Interviewer: A lone tryptophan sits among the strands of this site on a bacterial forkhead-associated protein. The target reads: MVQTQICSDASRRALSFFQQNPLISRSLLSDCNHDFEQVTTIIEPLLNPTARCSVAAHYIQAIATERTSFLATNLTPAPDLQITDLSSSWLVGRGARCAISIQDSSVSRCHSVISYCPENGFYLTDVGSSNGTFLNCRRIPTLERLSLRDGDLIQFGNVQVEFFLSIHQSEAIAFSDATFF

The starting minibinder, 71 residues long, reads: MKVRIFELFKGEILVANPKTGKVKYSEDSPETAEKLRKLVKKIKEKYGEVNFEEYDLDDLDDFDEEFFEDF

Backbone model:
């Protein structure tokens, strides 16, 4: 009885996500051969976002599948999620048209870019910010592309963000896990 | 002149000069958007795709030097 209600709550949150994000959901389903259970597993980190933060009040959750990559965050006032199925680069800054818009005076209009390469993962690049971009408490050099890892601490000016990463790629990734010995 | 070029989420373009730290962003004005779209087209014609490499604008046959004058 209790287990059924817990599963029902998770299923309800997943259904709400699908209703609010139809383009992302369609792309994820396509990548997962229309397996709703697999898509639900992939988006599970987005359904309970507060449980993941250990240091900062804010997060960026990156999710990637074969042809779909997107970011979700609580840095913006409205949806915890912004995404494009076809994008591999997201501008972070104070500007309203940034993919991640941070309303903080220490953040430059064009501050940093988060980018995704399917072969190599996610990267962070400072694009000439005034107050700097920091990765794990170290200021990164302007226009140097640095690898992002799950649990990394990013600071845009004075705004701290924990970065979380879930990559659900092709059979090659699954094969690597299967050969773990 | 060497630059980095970013094609962003909504088809926006950002070009950064690693030497000066200056940027040009397509949403700054319609003129900037047009100039940056033409630049990306030339880069794609010569190199195929825009990636995370530096591009030397002097290698392009007809890039708009005036647009990048103070860049």
């Amino acid at each position: 009885m209790v287990q059924t209600q817990i599963c029902s709550d998770a299923s309800r949150r997943a259904l709400s996500f699908f209703q609010q994000n139809p383009l992302i959901s369609r792309s994820l389903l396509s990548d997962c051969n229309h397996d709703f259970e697999q898509v639900t597993t992939i988006i599970e980190p987005l359904l309970n976002p507060t449980a993941r933060c250990s240091v900062a009040a804010h997060y960026i959750q990156a999710i990637a599948t074969e042809r779909t990559s997107f970011l979700a965050t609580n840095l913006t006032p409205a949806p915890d999620l912004q995404i494009t199925d076809l994008s591999s680069s997201w501008l972070v800054g104070r500007g309203a048209r940034c993919a991640i818009s941070i309303q903080d005076s220490s953040v430059s209009r064009c501050h940093s870019v988060i980018s995704y390469c399917p072969e190599n993962g996610f990267y962070l690049t400072d694009v000439g910010s005034s107050n700097g971009t920091f990765l794990n408490c170290r200021r990164i050099p302007t226009l140097e592309r640095l690898s992002l890892r799950d649990g990394d601490l990013i600071q845009f000016g004075n705004v701290q963000v924990e970065f979380f990463l879930s990559i659900h790629q092709s059979e090659a990734i699954a094969f690597s896990d299967a050969t773990f010995f | 002149m060497k630059v980095r070029i970013f094609e962003l989420f909504k088809g926006e373009i950002l070009v950064a000069n690693p030497k000066t730290g200056k940027v040009k962003y397509s949403e700054d004005s319609p003129e900037t958007a047009e100039k940056l779209r033409k630049l990306v087209k030339k880069i794609k014609e010569k190199y195929g795709e825009v990636n995370f490499e530096e591009y030397d604008l002097d290698d392009l046959d007809d890039f708009d030097e005036e647009f990048f004058e103070d860049f």

What kind of evidence do we have?

Designer: Every structure and binding effect here is computed rather than measured.

Interviewer: The first design combines P18→N, E27→P and F52→M in the binder's loops. P18 touches target L143, E27 forms a salt bridge with target R97, and F52 rests on target S115 and R145. Is it worth pursuing?

Designer: Yes, it is predicted to bind far better, and becomes the parent for further mutations. The replacements keep the same neighbours, though P27 cannot form a salt bridge. Binder E12 now pairs with R97, and binder F6 reaches target T125. No single mutation can take the credit.

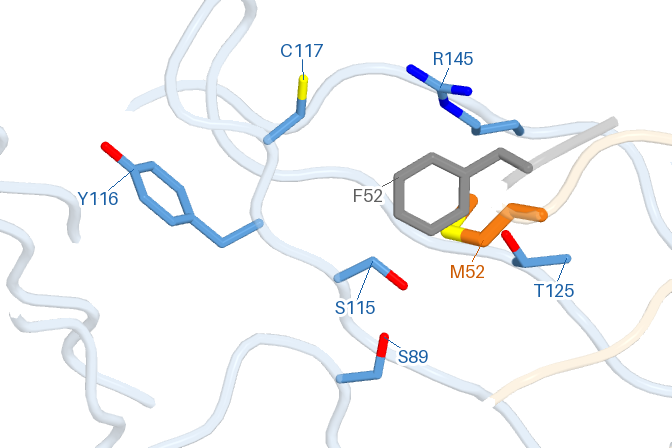
F52→M near S115 and R145, with the old side chain gray, the new one orange and target residues blue. In every panel, a dashed line is a polar contact in that particular model; only those that persist from model to model count as bonds in the text.

Interviewer: Next come E12→N, L14→V and M52→F. On the binder's second strand, E12 pairs with target R97 and L14 contacts target L91, C110 and V127, while M52 meets target S115 and R145. Does binding improve over the parent?

Designer: No, predicted binding declines sharply, and the parent stays. No reliable pose emerges. Losing a charge pair and shortening a hydrophobic side chain may both contribute.

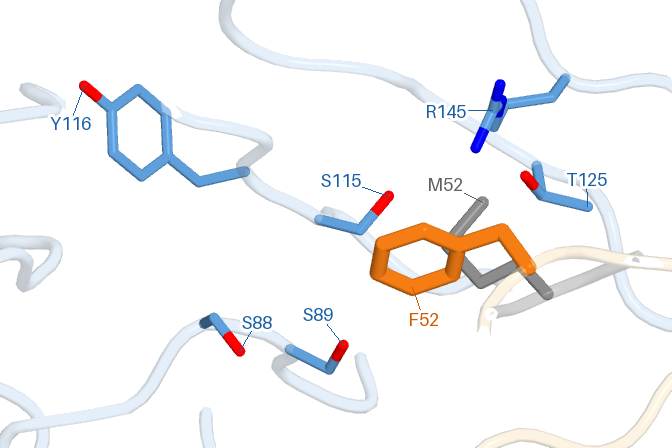
M52→F near target S115 and R145.

Interviewer: Y25, on the binder's third strand, lies against target L91 and C110. Would Y25→E hurt?

Designer: Yes, it's predicted to hurt badly. The binder adopts a different pose, with E25 hydrogen-bonding to target S89 and S115 and pairing with R145. A carboxylate probably suits the original nonpolar patch poorly.

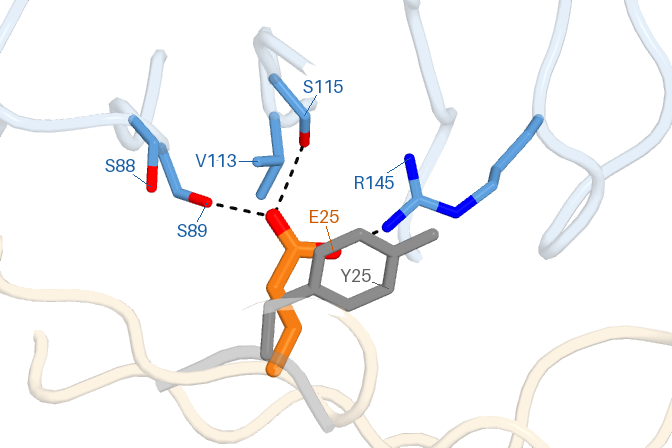
Y25→E near target S89, S115 and R145, with the parent overlaid on the variant's pose.

Interviewer: Consider F9→D, A16→F and N18→P. F9, on the binder's first strand, touches target D85 and A99 and shares a backbone hydrogen bond with S89. Binder A16 and N18 touch target L143. A better or a worse binder?

Designer: A much worse one in the prediction, with no dependable pose. Charge repulsion, crowding or a stiffened loop could each be responsible.

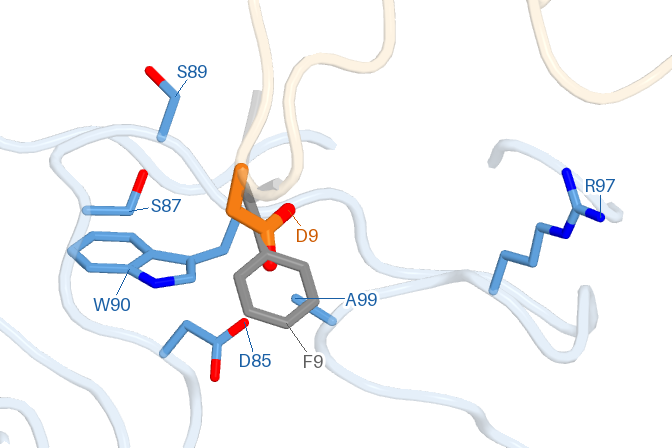
F9→D near target D85, S89, W90 and A99.

Interviewer: Is binding gained or reduced with N18→P alone, at that loop contact with target L143?

Designer: Greatly reduced, as modelled, so N18 stays. The binder can't be placed with confidence. Proline restricts the backbone and lacks an amide hydrogen, which may disfavor the shape this loop needs.

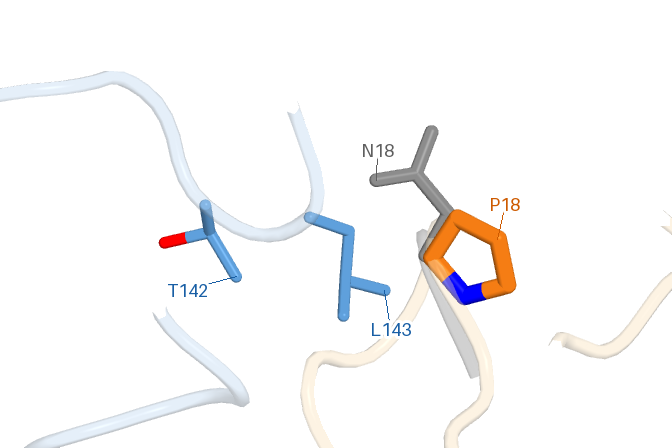
N18→P near target T142 and L143.

Interviewer: Binder L8 lies against target S89, L91 and V113, while F9 meets target D85, S89 and A99. Are L8→Q and F9→H tolerated together?

Designer: No, much of the predicted affinity is lost, and the pose shifts. Q8 hydrogen-bonds to target S89 and the L91 backbone, and H9 to the L86 backbone. These bonds apparently fail to replace the hydrophobic packing, though the mutations' effects can't be separated.

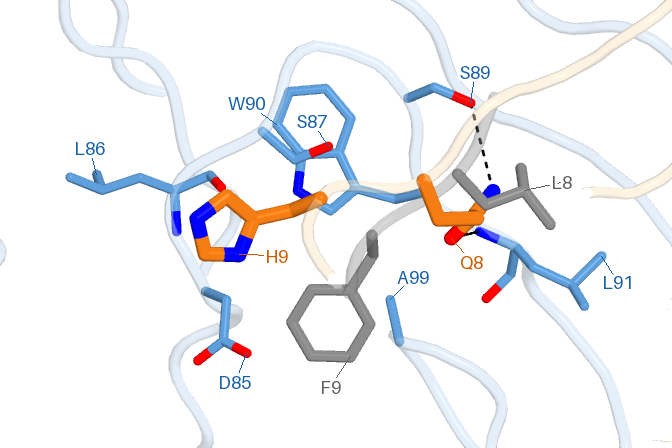
L8→Q and F9→H near target L86, S89 and L91.

Interviewer: R4, on the binder's first strand, touches target L143 and hydrogen-bonds to its backbone. Is R4→F worth pursuing?

Designer: No, it's expected to bind worse. F4 still touches L143, and binder F6 joins it, but the hydrogen bond is gone. This position may prefer a flexible polar side chain, whether or not that particular bond matters.

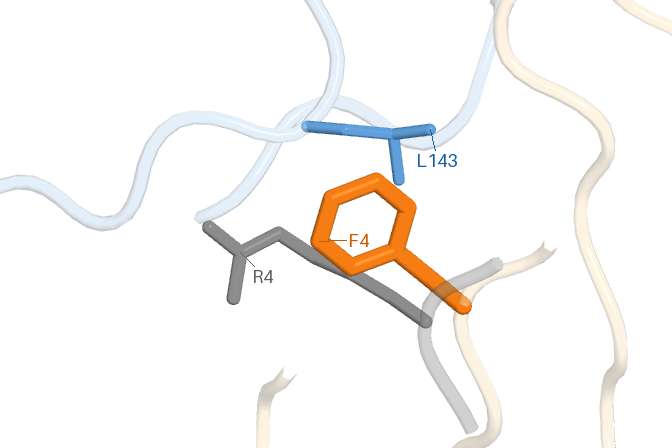
R4→F beside target L143.

Interviewer: Binder loop residue D28 forms a salt bridge with target R109. Does D28→W improve on the parent?

Designer: No, computed binding falls steeply. W28 only grazes target C110, probably a poor exchange for the charge pair.

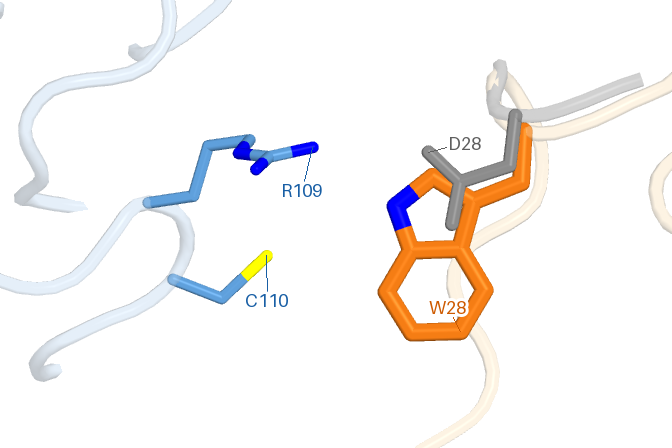
D28→W near target R109 and C110.

Interviewer: Would Y25→W with M52→F hurt? In the parent, Y25 contacts target L91 and C110, and M52 contacts target S115 and R145.

Designer: No, it should actually help, and this design becomes the parent. W25 keeps both neighbours and adds target R97, C98 and R109. F52 touches only R145, and binder R4 loses its hydrogen bond. The broader ring at 25 plausibly covers its patch better, but neither mutation is tested alone.

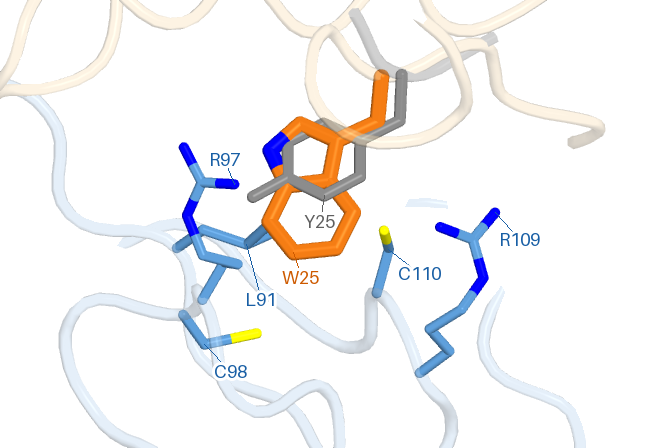
Y25→W among target L91, R97, C98, R109 and C110.

Interviewer: In this parent, N18 still touches target L143. Does N18→P make a better or a worse binder here?

Designer: A far worse one, by prediction. P18 also touches L143, so the contacts don't explain it. Backbone geometry remains a possible cause.

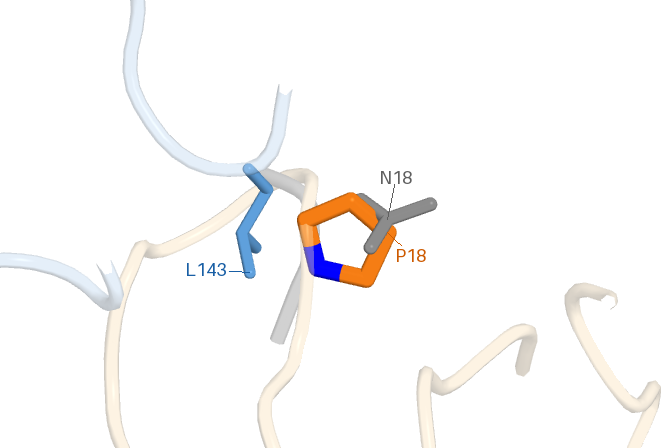
N18→P beside target L143.

Interviewer: Binder F9 now rests on target W90 and A99, with its backbone bonded to S89. Is binding gained or reduced with F9→E?

Designer: Gained, in the model, and E9 is carried forward. It keeps W90 and A99 as neighbours and hydrogen-bonds to the backbone of target D85 instead of S89. Binder K10 also reaches D85, while binder R4 leaves target L143. The new contacts may outweigh the repulsion between E9 and D85.

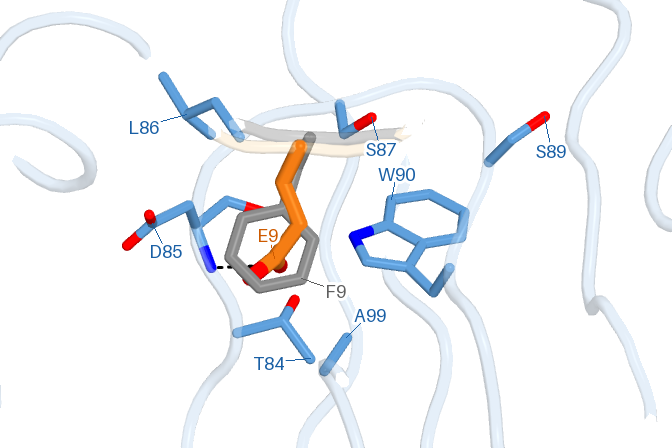
F9→E near target D85, W90 and A99.

Interviewer: With E9 against target D85, W90 and A99, and F52 against target R145, are E9→L and F52→P tolerated together?

Designer: No, predicted affinity drops heavily, leaving no trustworthy pose. Leucine's side chain cannot hydrogen-bond, and proline removes an aromatic ring while constraining the loop. Either could matter.

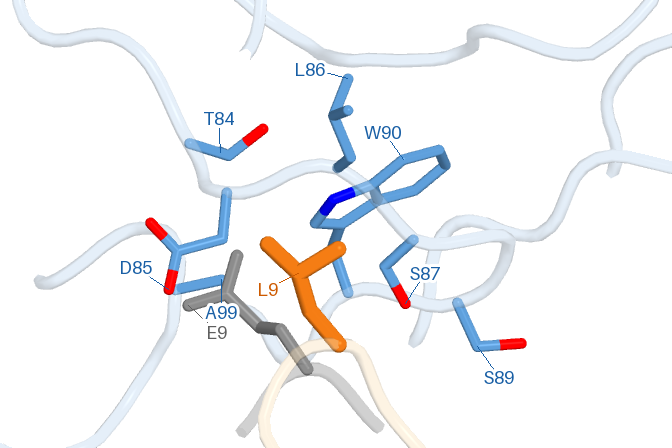
E9→L near target D85, W90 and A99, with the variant overlaid on the parent's pose.

Interviewer: E9→K and F52→E change those same contacts, beside target D85 and R145 respectively. Is that design worth pursuing?

Designer: No, it's predicted to bind far worse. K9 forms a salt bridge with D85 but leaves target W90 and A99, and binder K10 loses its contact. E52 hydrogen-bonds to target S115 rather than pairing with R145. Lost packing may cost more than the polar contacts return.

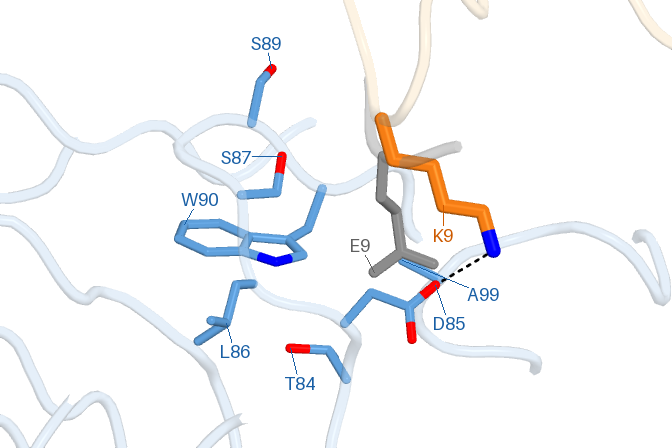
E9→K near target D85, W90 and A99.

Interviewer: Binder loop residue K10 leans on target D85. Does K10→R improve binding over the parent?

Designer: No, modelled binding is on a par, and K10 stays. R10 forms a salt bridge with D85 and hydrogen-bonds to the backbone of target R97, whose nearby positive charge may cancel the benefit.

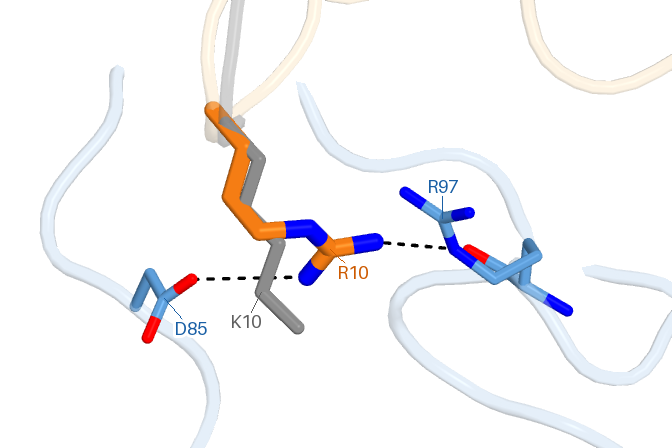
K10→R near target D85 and R97.

Interviewer: Would L8→M with N51→S hurt? Binder L8 touches target S89 and L91, while N51, in a binder loop, makes no consistent contact.

Designer: Yes, it's predicted to hurt. M8 adds target W90 and V113, and binder K10 gains a salt bridge with target D85, so the contacts don't account for the decline. Methionine's flexibility or an altered loop at 51 might.

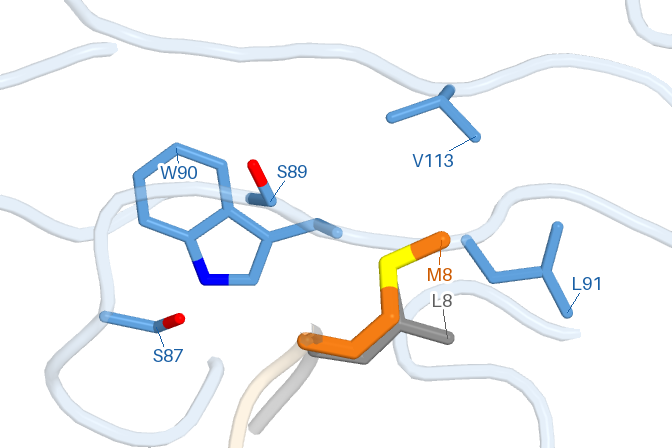
L8→M near target S89, W90, L91 and V113.

Interviewer: Which design ranks highest overall?

Designer: The one carrying F9→E, P18→N, Y25→W and E27→P, with position 52 back at phenylalanine. It is predicted to bind far better than the start, with a confidently modelled interface, and reads: MKVRIFELEKGEILVANNKTGKVKWSPDSPETAEKLRKLVKKIKEKYGEVNFEEYDLDDLDDFDEEFFEDF

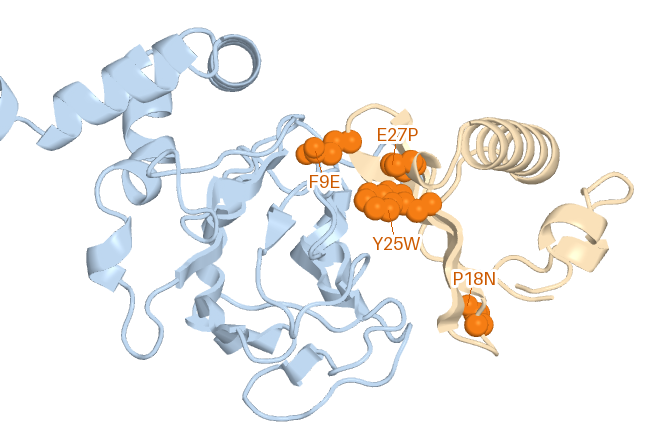
The whole final complex, with the target pale blue, the binder pale orange and side chains that differ from the start as orange spheres.

Interviewer: So what does this target want from a binder?

Designer: The predictions favor a hydrophobic centre, with binder F6, L8, L14 and V23 covering target L91, C110, V113 and V127. Beside it they favor a large aromatic at binder position 25, where tryptophan also reaches target R97, C98 and R109.

Around that centre they favor acidic side chains: binder E12 and D28 pair with target R97 and R109, and E9 lies against target W90 while bonding to the D85 backbone. Binder position 10 accepts lysine or arginine, and position 4 prefers arginine to phenylalanine. Asparagine suits position 18 beside target L143, and the leading designs keep phenylalanine or methionine at 52 against target R145.

The predictions argue against proline at 18, glutamate at 25 and trading the salt bridge at 28 for bulk. Less certainly, since those mutations come in combinations, they discourage replacing L8 or L14, or putting proline or glutamate at 52.